The binder covered a largely helical surface of Cx9C motif-containing protein 4, a mitochondrial protein from Helotiales. That surface took in a hydrophobic patch between helices, a loop bearing a tyrosine and a glutamine, and a polar, highly charged stretch near the C terminus. The binder was a nanobody of 123 residues.

Target sequence: MLKRQRIQACLGKNSYQESKCQAQIDALYECCNSFYARNGDEAKSVCCPQASLLRLKMKQRAEESSKR

Starting nanobody: QVQLVESGGGLVQAGGSLRLSCAASGADIDISLMTWFRQAPGKEREFVAAVLPPFNIITYLPSVKGRFTISRDNAKNTVYLQMSSLKPEDTAVYYCGGDFYNLLRGLRLSRYWGQGTQVTVSS

All structures and outcomes here were computed rather than measured, so even the most plausible binding effect remains a prediction. Residues are numbered sequentially along each chain, not by an antibody scheme.

At the start, the nanobody's CDR2 residues L52, P54, F55 and I57 lay on the hydrophobic patch. Its L33, F47, A50 and T59 gathered around target Y16, while CDR3 reached both target E18 and the C-terminal stretch. Each trial mutated the best design so far, called the incumbent, and was compared with it.

## Trial 1: D99L

The D99L variant was predicted to lose much of its affinity for the target. In CDR3, D99 had touched target E18 and hydrogen-bonded to its backbone, despite their like charges. Leucine removed the repulsion but offered no polar group in its place, which may have been the greater cost. The variant could not be placed reliably on the target, and the starting design remained the incumbent.

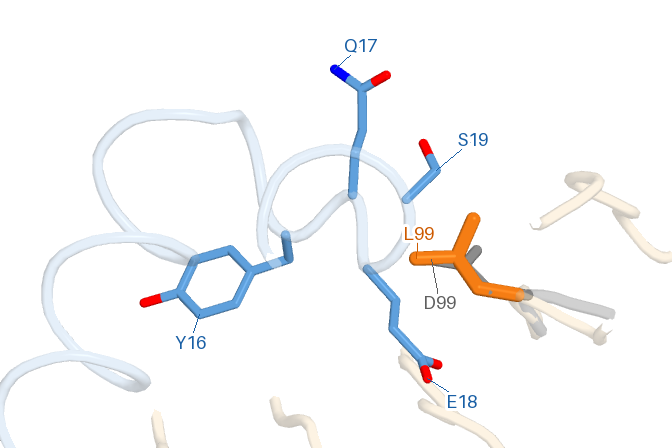
D99L laid onto the earlier design's pose near target Y16, Q17, E18 and S19, with the old side chain gray, the new one orange and target residues blue. Dashes in these pictures mark polar contacts in a single prediction; some don't hold up in repeat predictions, and the text doesn't count them.

## Trial 2: I31Y+L109N

Introducing I31Y+L109N lowered the predicted affinity. I31 in CDR1 had rested against target Q60 and E64, and L109 in CDR3 against target E18, S19 and Q22. A bulky tyrosine might have crowded the first site, or a polar asparagine might have fitted the second poorly. With no dependable model of the complex, neither could be singled out, and both were dropped.

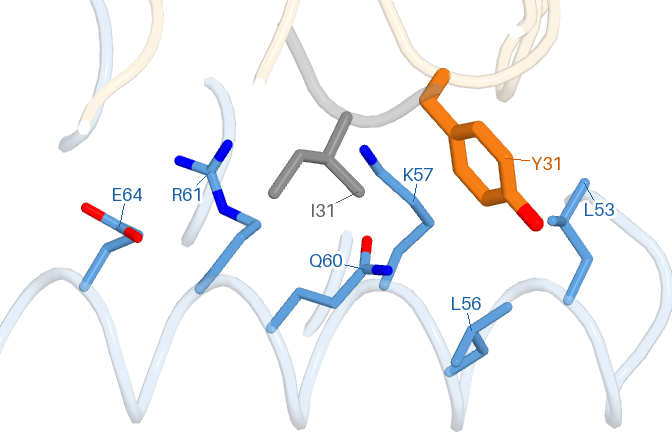
I31Y beside target K57, Q60, R61 and E64.

## Trial 3: L33M+Y101A

L33M+Y101A had little effect on predicted binding. In CDR1, methionine reproduced the leucine's contacts with target L11, Y16 and E18, including the backbone hydrogen bond to E18. In CDR3, alanine gave up the tyrosine's contacts with target E64 and S65, suggesting that the ring had contributed little. Binder L52 gained a contact with target E18, while binder D30 and I31 lost packing. The incumbent stood.

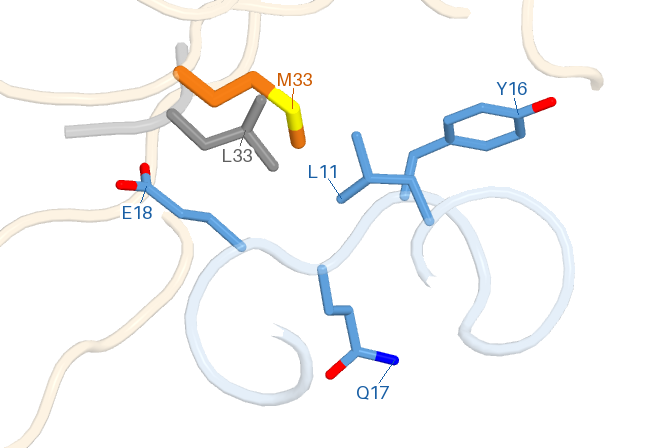
L33M with target L11, Y16, Q17 and E18.

## Trial 4: I58H

Once I58H was introduced, the modelled interaction weakened. I58 in CDR2 had only grazed target Q8, so its contacts did not explain the loss. The variant had no reliable bound structure and was set aside.

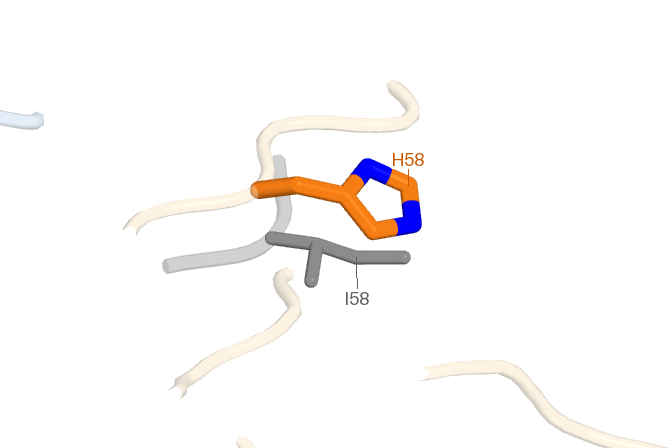
I58H, with no target residue close enough to be drawn.

## Trial 5: D28E+I57T

The D28E+I57T variant was predicted to suffer a large loss of affinity and was discarded. D28 in CDR1 had scarcely reached target Q60, whereas I57 in CDR2 had lain against target R4, I7 and Q8. Exchanging that isoleucine for a smaller, more polar threonine seemed the likelier cause, although the mutations were not separated and the variant's position on the target was uncertain.

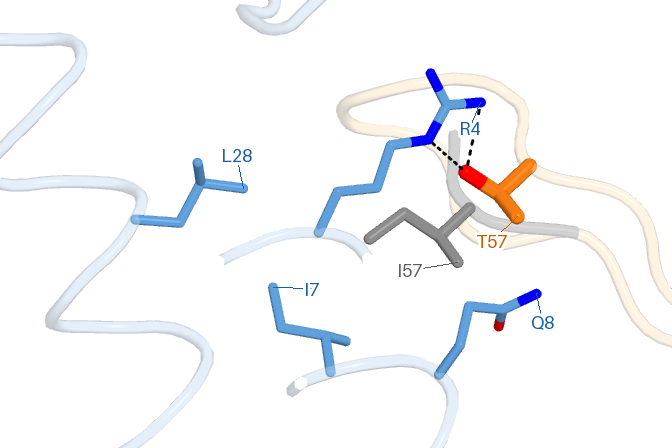
I57T among target R4, I7, Q8 and L28.

## Trial 6: T59I

Introducing T59I reduced the computed affinity. T59 in CDR2 had sat against target Y16. Isoleucine kept the branched shape but replaced the hydroxyl with a larger hydrocarbon group, perhaps a poor neighbor for the tyrosine's own hydroxyl. No trustworthy complex emerged to test this idea, and threonine stayed.

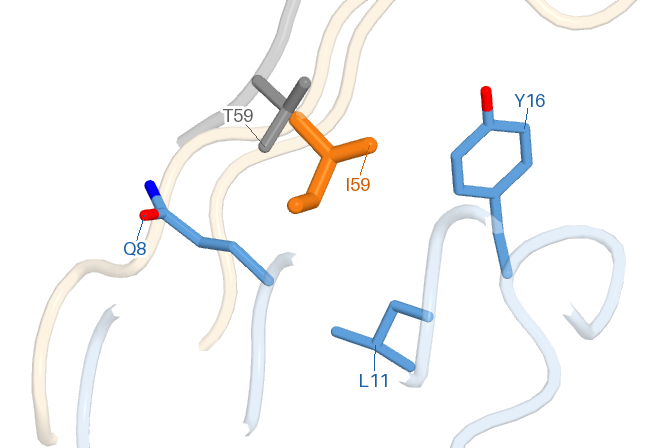
T59I near target Q8, L11 and Y16.

## Trial 7: Y101R

Y101R improved predicted binding. The tyrosine had simply leaned on target E64 and S65, whereas arginine lay against E64 and formed a salt bridge with it. Since alanine here had made little difference in trial 3, the gain probably came from the complementary charge. It came despite lost packing between binder D30 and target K57, and between binder I31 and target Q60 and E64. This variant became the incumbent.

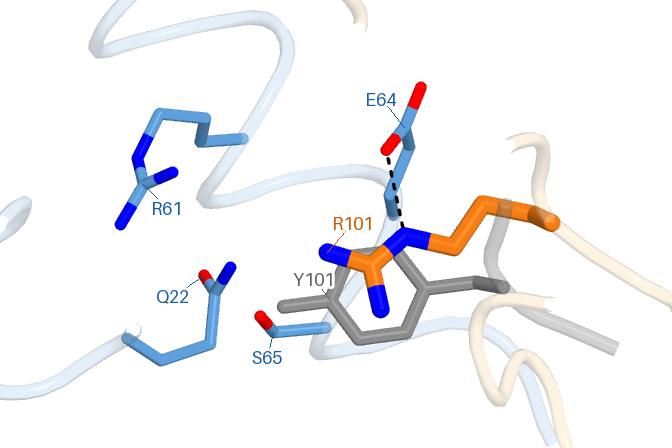
Y101R with target Q22, R61, E64 and S65.

## Trial 8: I58E+R108E

Once I58E+R108E was introduced, the modelled interaction persisted about as before. In the incumbent, binder residue 58 hydrogen-bonded to target Q8 through its backbone, and glutamate preserved that bond. Residue 108 in CDR3 had no lasting target contact with either charge, consistent with its tolerating the reversal. The pair was not adopted.

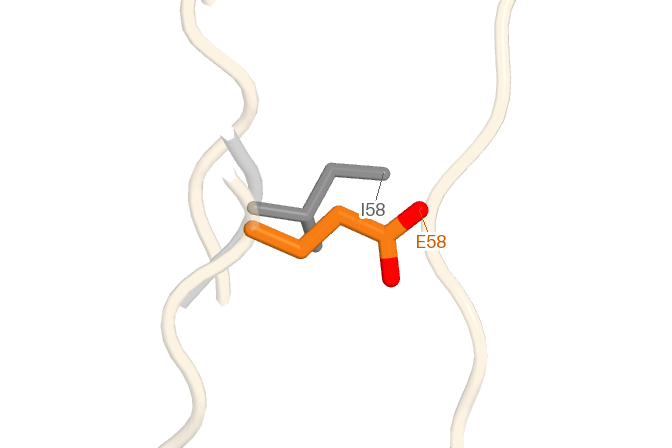
I58E, with no target residue within drawing range.

## Trial 9: D30S+L107N

The D30S+L107N variant was expected to keep roughly the incumbent's affinity. At this stage, D30 in CDR1 held target K57 through a backbone hydrogen bond, which disappeared with serine. In CDR3, L107 had rested on target K67, while asparagine only brushed target E64 and K67. These contacts appeared dispensable in this setting, and the incumbent was retained.

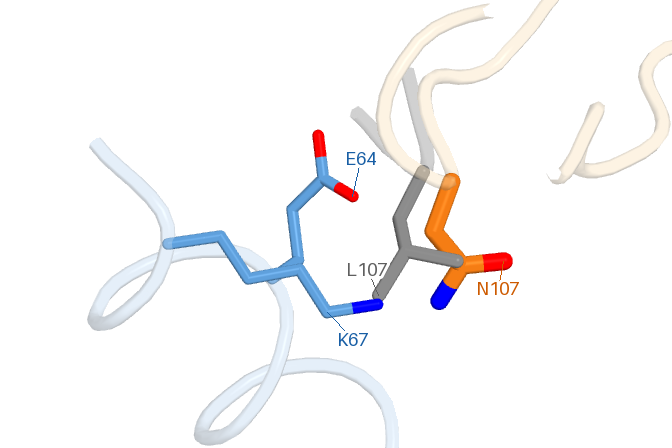
L107N near target E64 and K67, with the old binder laid onto the new pose.

## Trial 10: L109G

Introducing L109G left the predicted affinity essentially unchanged. Glycine gave up the leucine's contacts with target E18 and S19, and binder I31 parted from target K57. Meanwhile, binder R111 gained a hydrogen bond to the backbone of target S15, possibly in compensation. The leucine side chain thus seemed inessential, but the mutation was not kept.

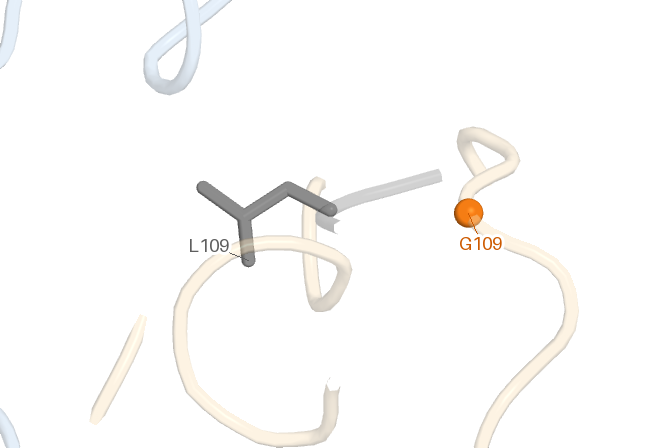
L109G, with the old binder laid onto the new pose and no target residue near enough to show.

## Trial 11: T35D+P54A+F55G

T35D+P54A+F55G greatly weakened predicted binding, and no credible complex was found. P54 had nestled against target Y29, P49, L53 and K57. F55 had contacted target L28, Y29, P49 and L54, with a backbone hydrogen bond to target R4. Removing both rings probably left the hydrophobic patch uncovered. However, T35D also put a charge in CDR1 where threonine had just grazed target Y16, so the loss could not be apportioned. The variant was rejected.

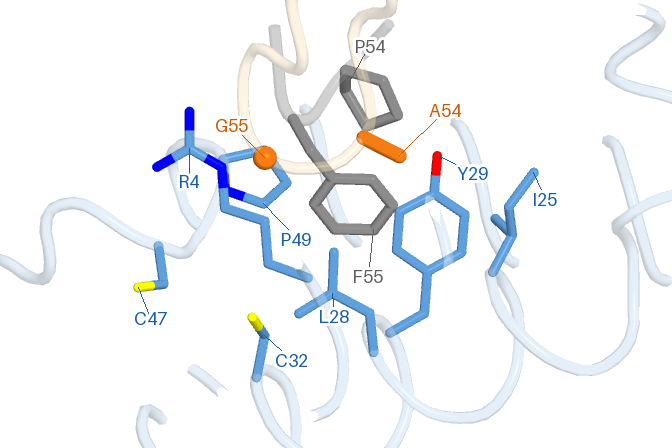
F55G and P54A amid target R4, I25, L28, Y29, C32, C47 and P49.

## Trial 12: I58E

Once I58E was introduced alone, the computed interaction remained much the same. The backbone hydrogen bond to target Q8 survived again, although binder I31 lost contact with target K57 and binder D99 its packing on target E18. A main-chain bond could explain the tolerance for glutamate, but not the earlier loss with histidine. The incumbent stayed.

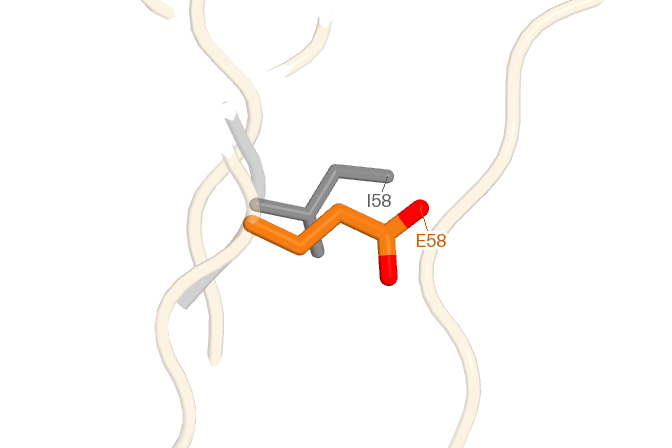
I58E, shown without target residues because none lay close enough.

## Trial 13: I58E+L107N+R108E

The I58E+L107N+R108E variant was predicted to gain affinity. N107 kept the leucine's contact with target K67 and added hydrogen bonds to the backbone of target E64, S65 and K67, a role well suited to an amide. E58 retained its backbone bond to target Q8, and E108 stayed clear of the target. Binder L103 also gained contact with target K67, and binder L109 with target Q22.

Each mutation had already appeared in a neutral trial, where N107 had made no such bonds, so the gain seemed to depend on the combination. All three were carried forward.

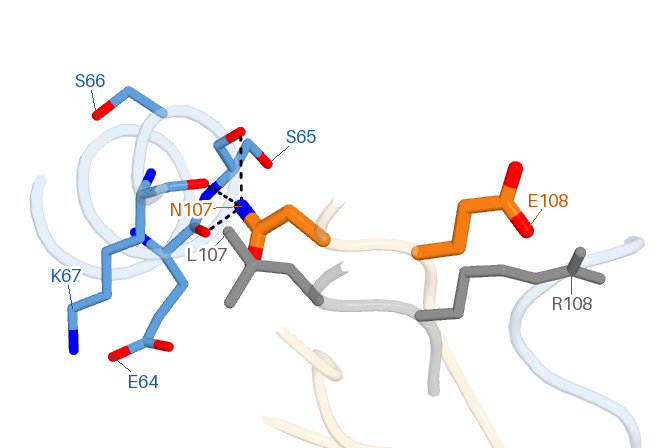
L107N and R108E with target E64, S65, S66 and K67.

## Trial 14: I31V+T59D+L103F

Introducing I31V+T59D+L103F roughly preserved the predicted affinity. Valine loosened the isoleucine's contacts with target K57 and Q60, and phenylalanine in CDR3 lost the leucine's contacts with target K67 and R68. Binder F55 also slipped from target L54. On the other hand, D59 stayed against target Y16 and hydrogen-bonded to it, and binder A50 gained contact with the same tyrosine. Gains and losses may have cancelled, and the incumbent held.

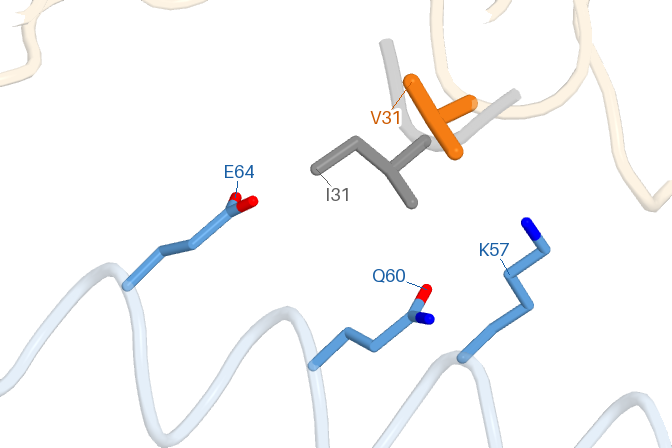
I31V beside target K57, Q60 and E64.

## Trial 15: I29A+L104G

I29A+L104G strengthened predicted binding and gave a new incumbent. Neither position, in CDR1 and CDR3 respectively, touched the target steadily before or after, so the smaller residues presumably acted by letting the loops settle differently. Binder S32 gained a hydrogen bond to target E18, and binder A50 met target Y16. Against this, binder D30 and D99 lost their hydrogen bonds with target K57 and E18, and binder R101 lost its packing on target E64 and approached the like-charged target R61. The contacts gave no clear account of the net gain.

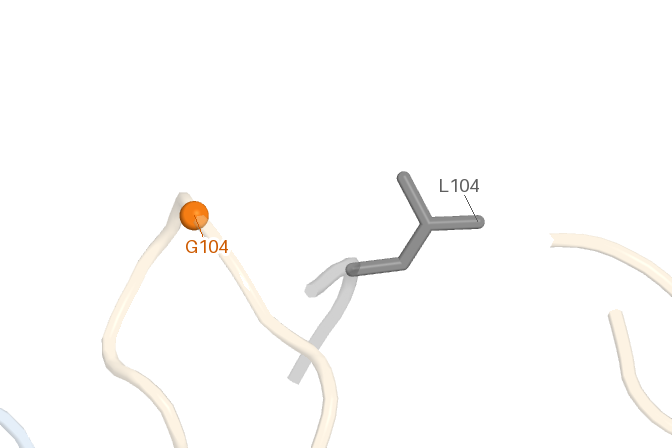
L104G, with the old binder laid onto the new pose and no target residue in drawing range.

## Trial 16: D30S

Once D30S was introduced, the modelled interaction weakened sharply. In this incumbent, D30 formed a salt bridge with target K57, which neutral serine could not replace. Binder A50 also lost contact with target Y16, and binder L103 and N107 with target Q60, although binder R101 regained its packing on target E64. The same mutation had been tolerated in trial 9, alongside L107N, when D30 offered only a backbone bond. Its charge apparently mattered once the salt bridge was engaged, and aspartate was retained.

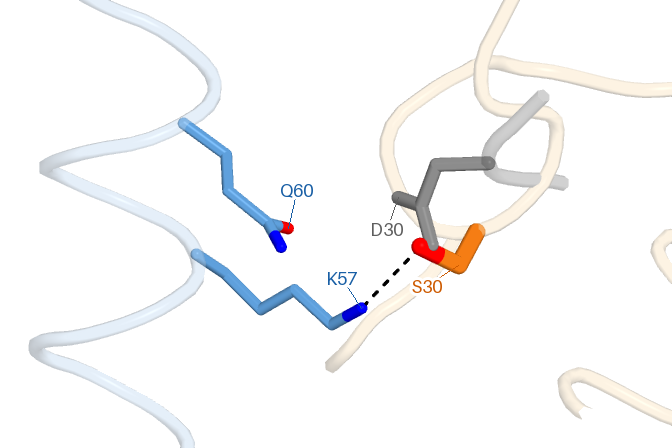
D30S next to target K57 and Q60.

## Trial 17: I31P+D99S

The I31P+D99S variant gained predicted affinity and became the incumbent. I31 had by now only skimmed target K57, and proline made no steady contact, though it may have stiffened CDR1. D99 had been left facing the like charge of target E18 without its hydrogen bond. Serine lay against E18 without that repulsion and, unlike the leucine of trial 1, was small and polar. Framework F37 also gained contact with target Y16. Charge relief was a plausible cause, but neither mutation was tested alone.

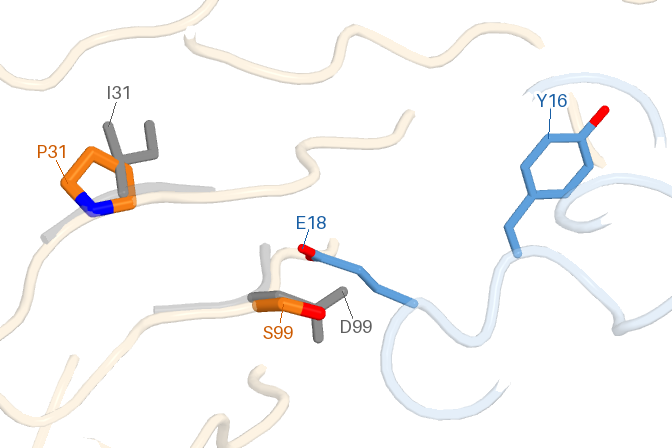
D99S and I31P with target Y16 and E18.

## Trial 18: N56Q

Introducing N56Q made no appreciable difference to the computed affinity. Both amides merely grazed target R4, so the extra methylene in CDR2 apparently found nothing new to engage. The incumbent was unchanged.

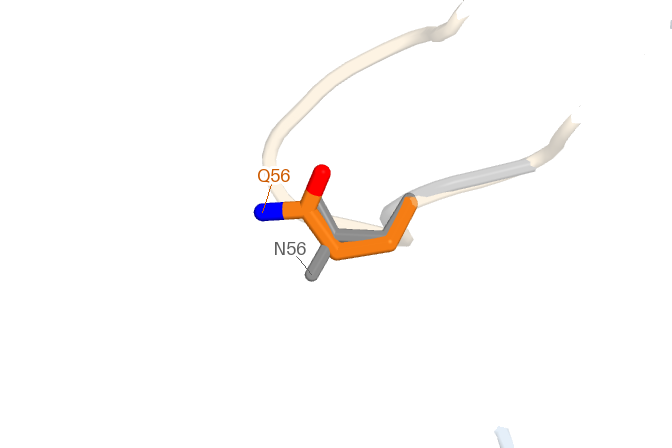
N56Q, with no target residue sufficiently near to be drawn.

## Trial 19: L33M+L109P

L33M+L109P severely weakened predicted binding and was discarded. M33 kept the contacts with target L11 and E18 but lost target Y16, as did binder F37 and A50. P109 lost the leucine's contact with target E18, which binder L52 now touched. Methionine at 33 and glycine at 109 had each been tolerated in earlier designs, so proline may have distorted CDR3 and disturbed the packing around the tyrosine. A changed response to methionine could not be excluded.

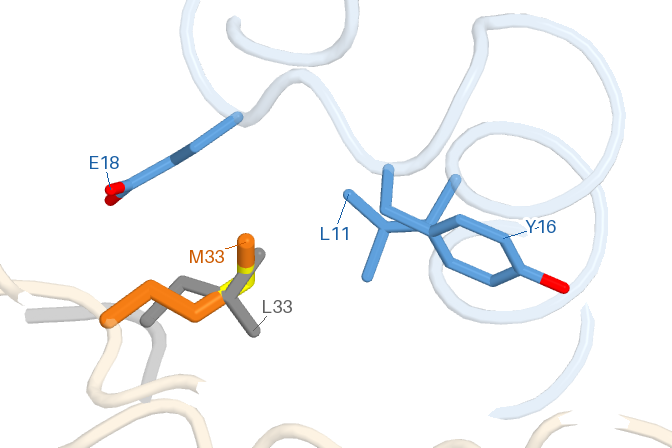
L33M with target L11, Y16 and E18.

## What the predictions favored

The best design was that of trial 17, carrying I29A+I31P+I58E+D99S+Y101R+L104G+L107N+R108E. It had a confidently modelled interface and was predicted to bind far better than the starting nanobody.

Final nanobody: QVQLVESGGGLVQAGGSLRLSCAASGADADPSLMTWFRQAPGKEREFVAAVLPPFNIETYLPSVKGRFTISRDNAKNTVYLQMSSLKPEDTAVYYCGGSFRNLGRGNELSRYWGQGTQVTVSS

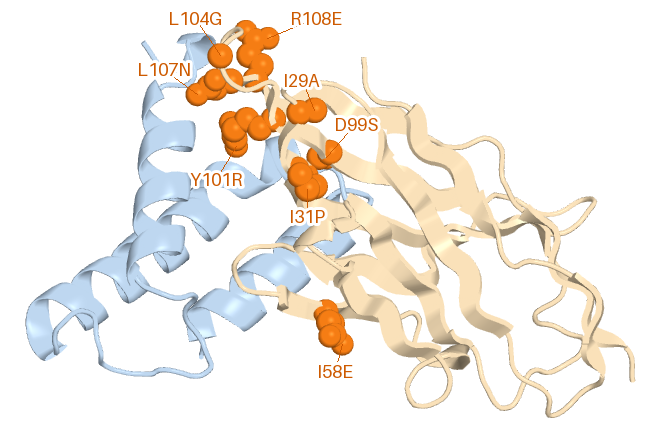
The whole final complex, with the target pale blue, the binder pale orange and side chains that differ from the start as orange spheres.

The predictions favored a hydrophobic CDR2, with binder L52, P54, F55 and I57 covering target I7, I25, L28, Y29, C32, P49, L53 and L54. They favored enclosing target Y16 with binder L33, F37, F47 and A50, together with a small polar residue at 59. Beside target E18, small neutral hydroxyl residues such as binder S32 and S99 suited the site. The C-terminal stretch was best met with complementary charges, binder D30 for target K57 and binder R101 for target E64, and with hydrogen bonds, which finally ran from binder N107 to the backbone of target Q60 and from binder G106 to target S65.

The predictions disfavored leucine at binder position 99, isoleucine at 59, histidine at 58 and removal of an engaged salt bridge at 30. On the less direct evidence of combined mutations, they also argued against tyrosine at 31, proline or asparagine at 109, and shrinking the hydrophobic side chains of CDR2.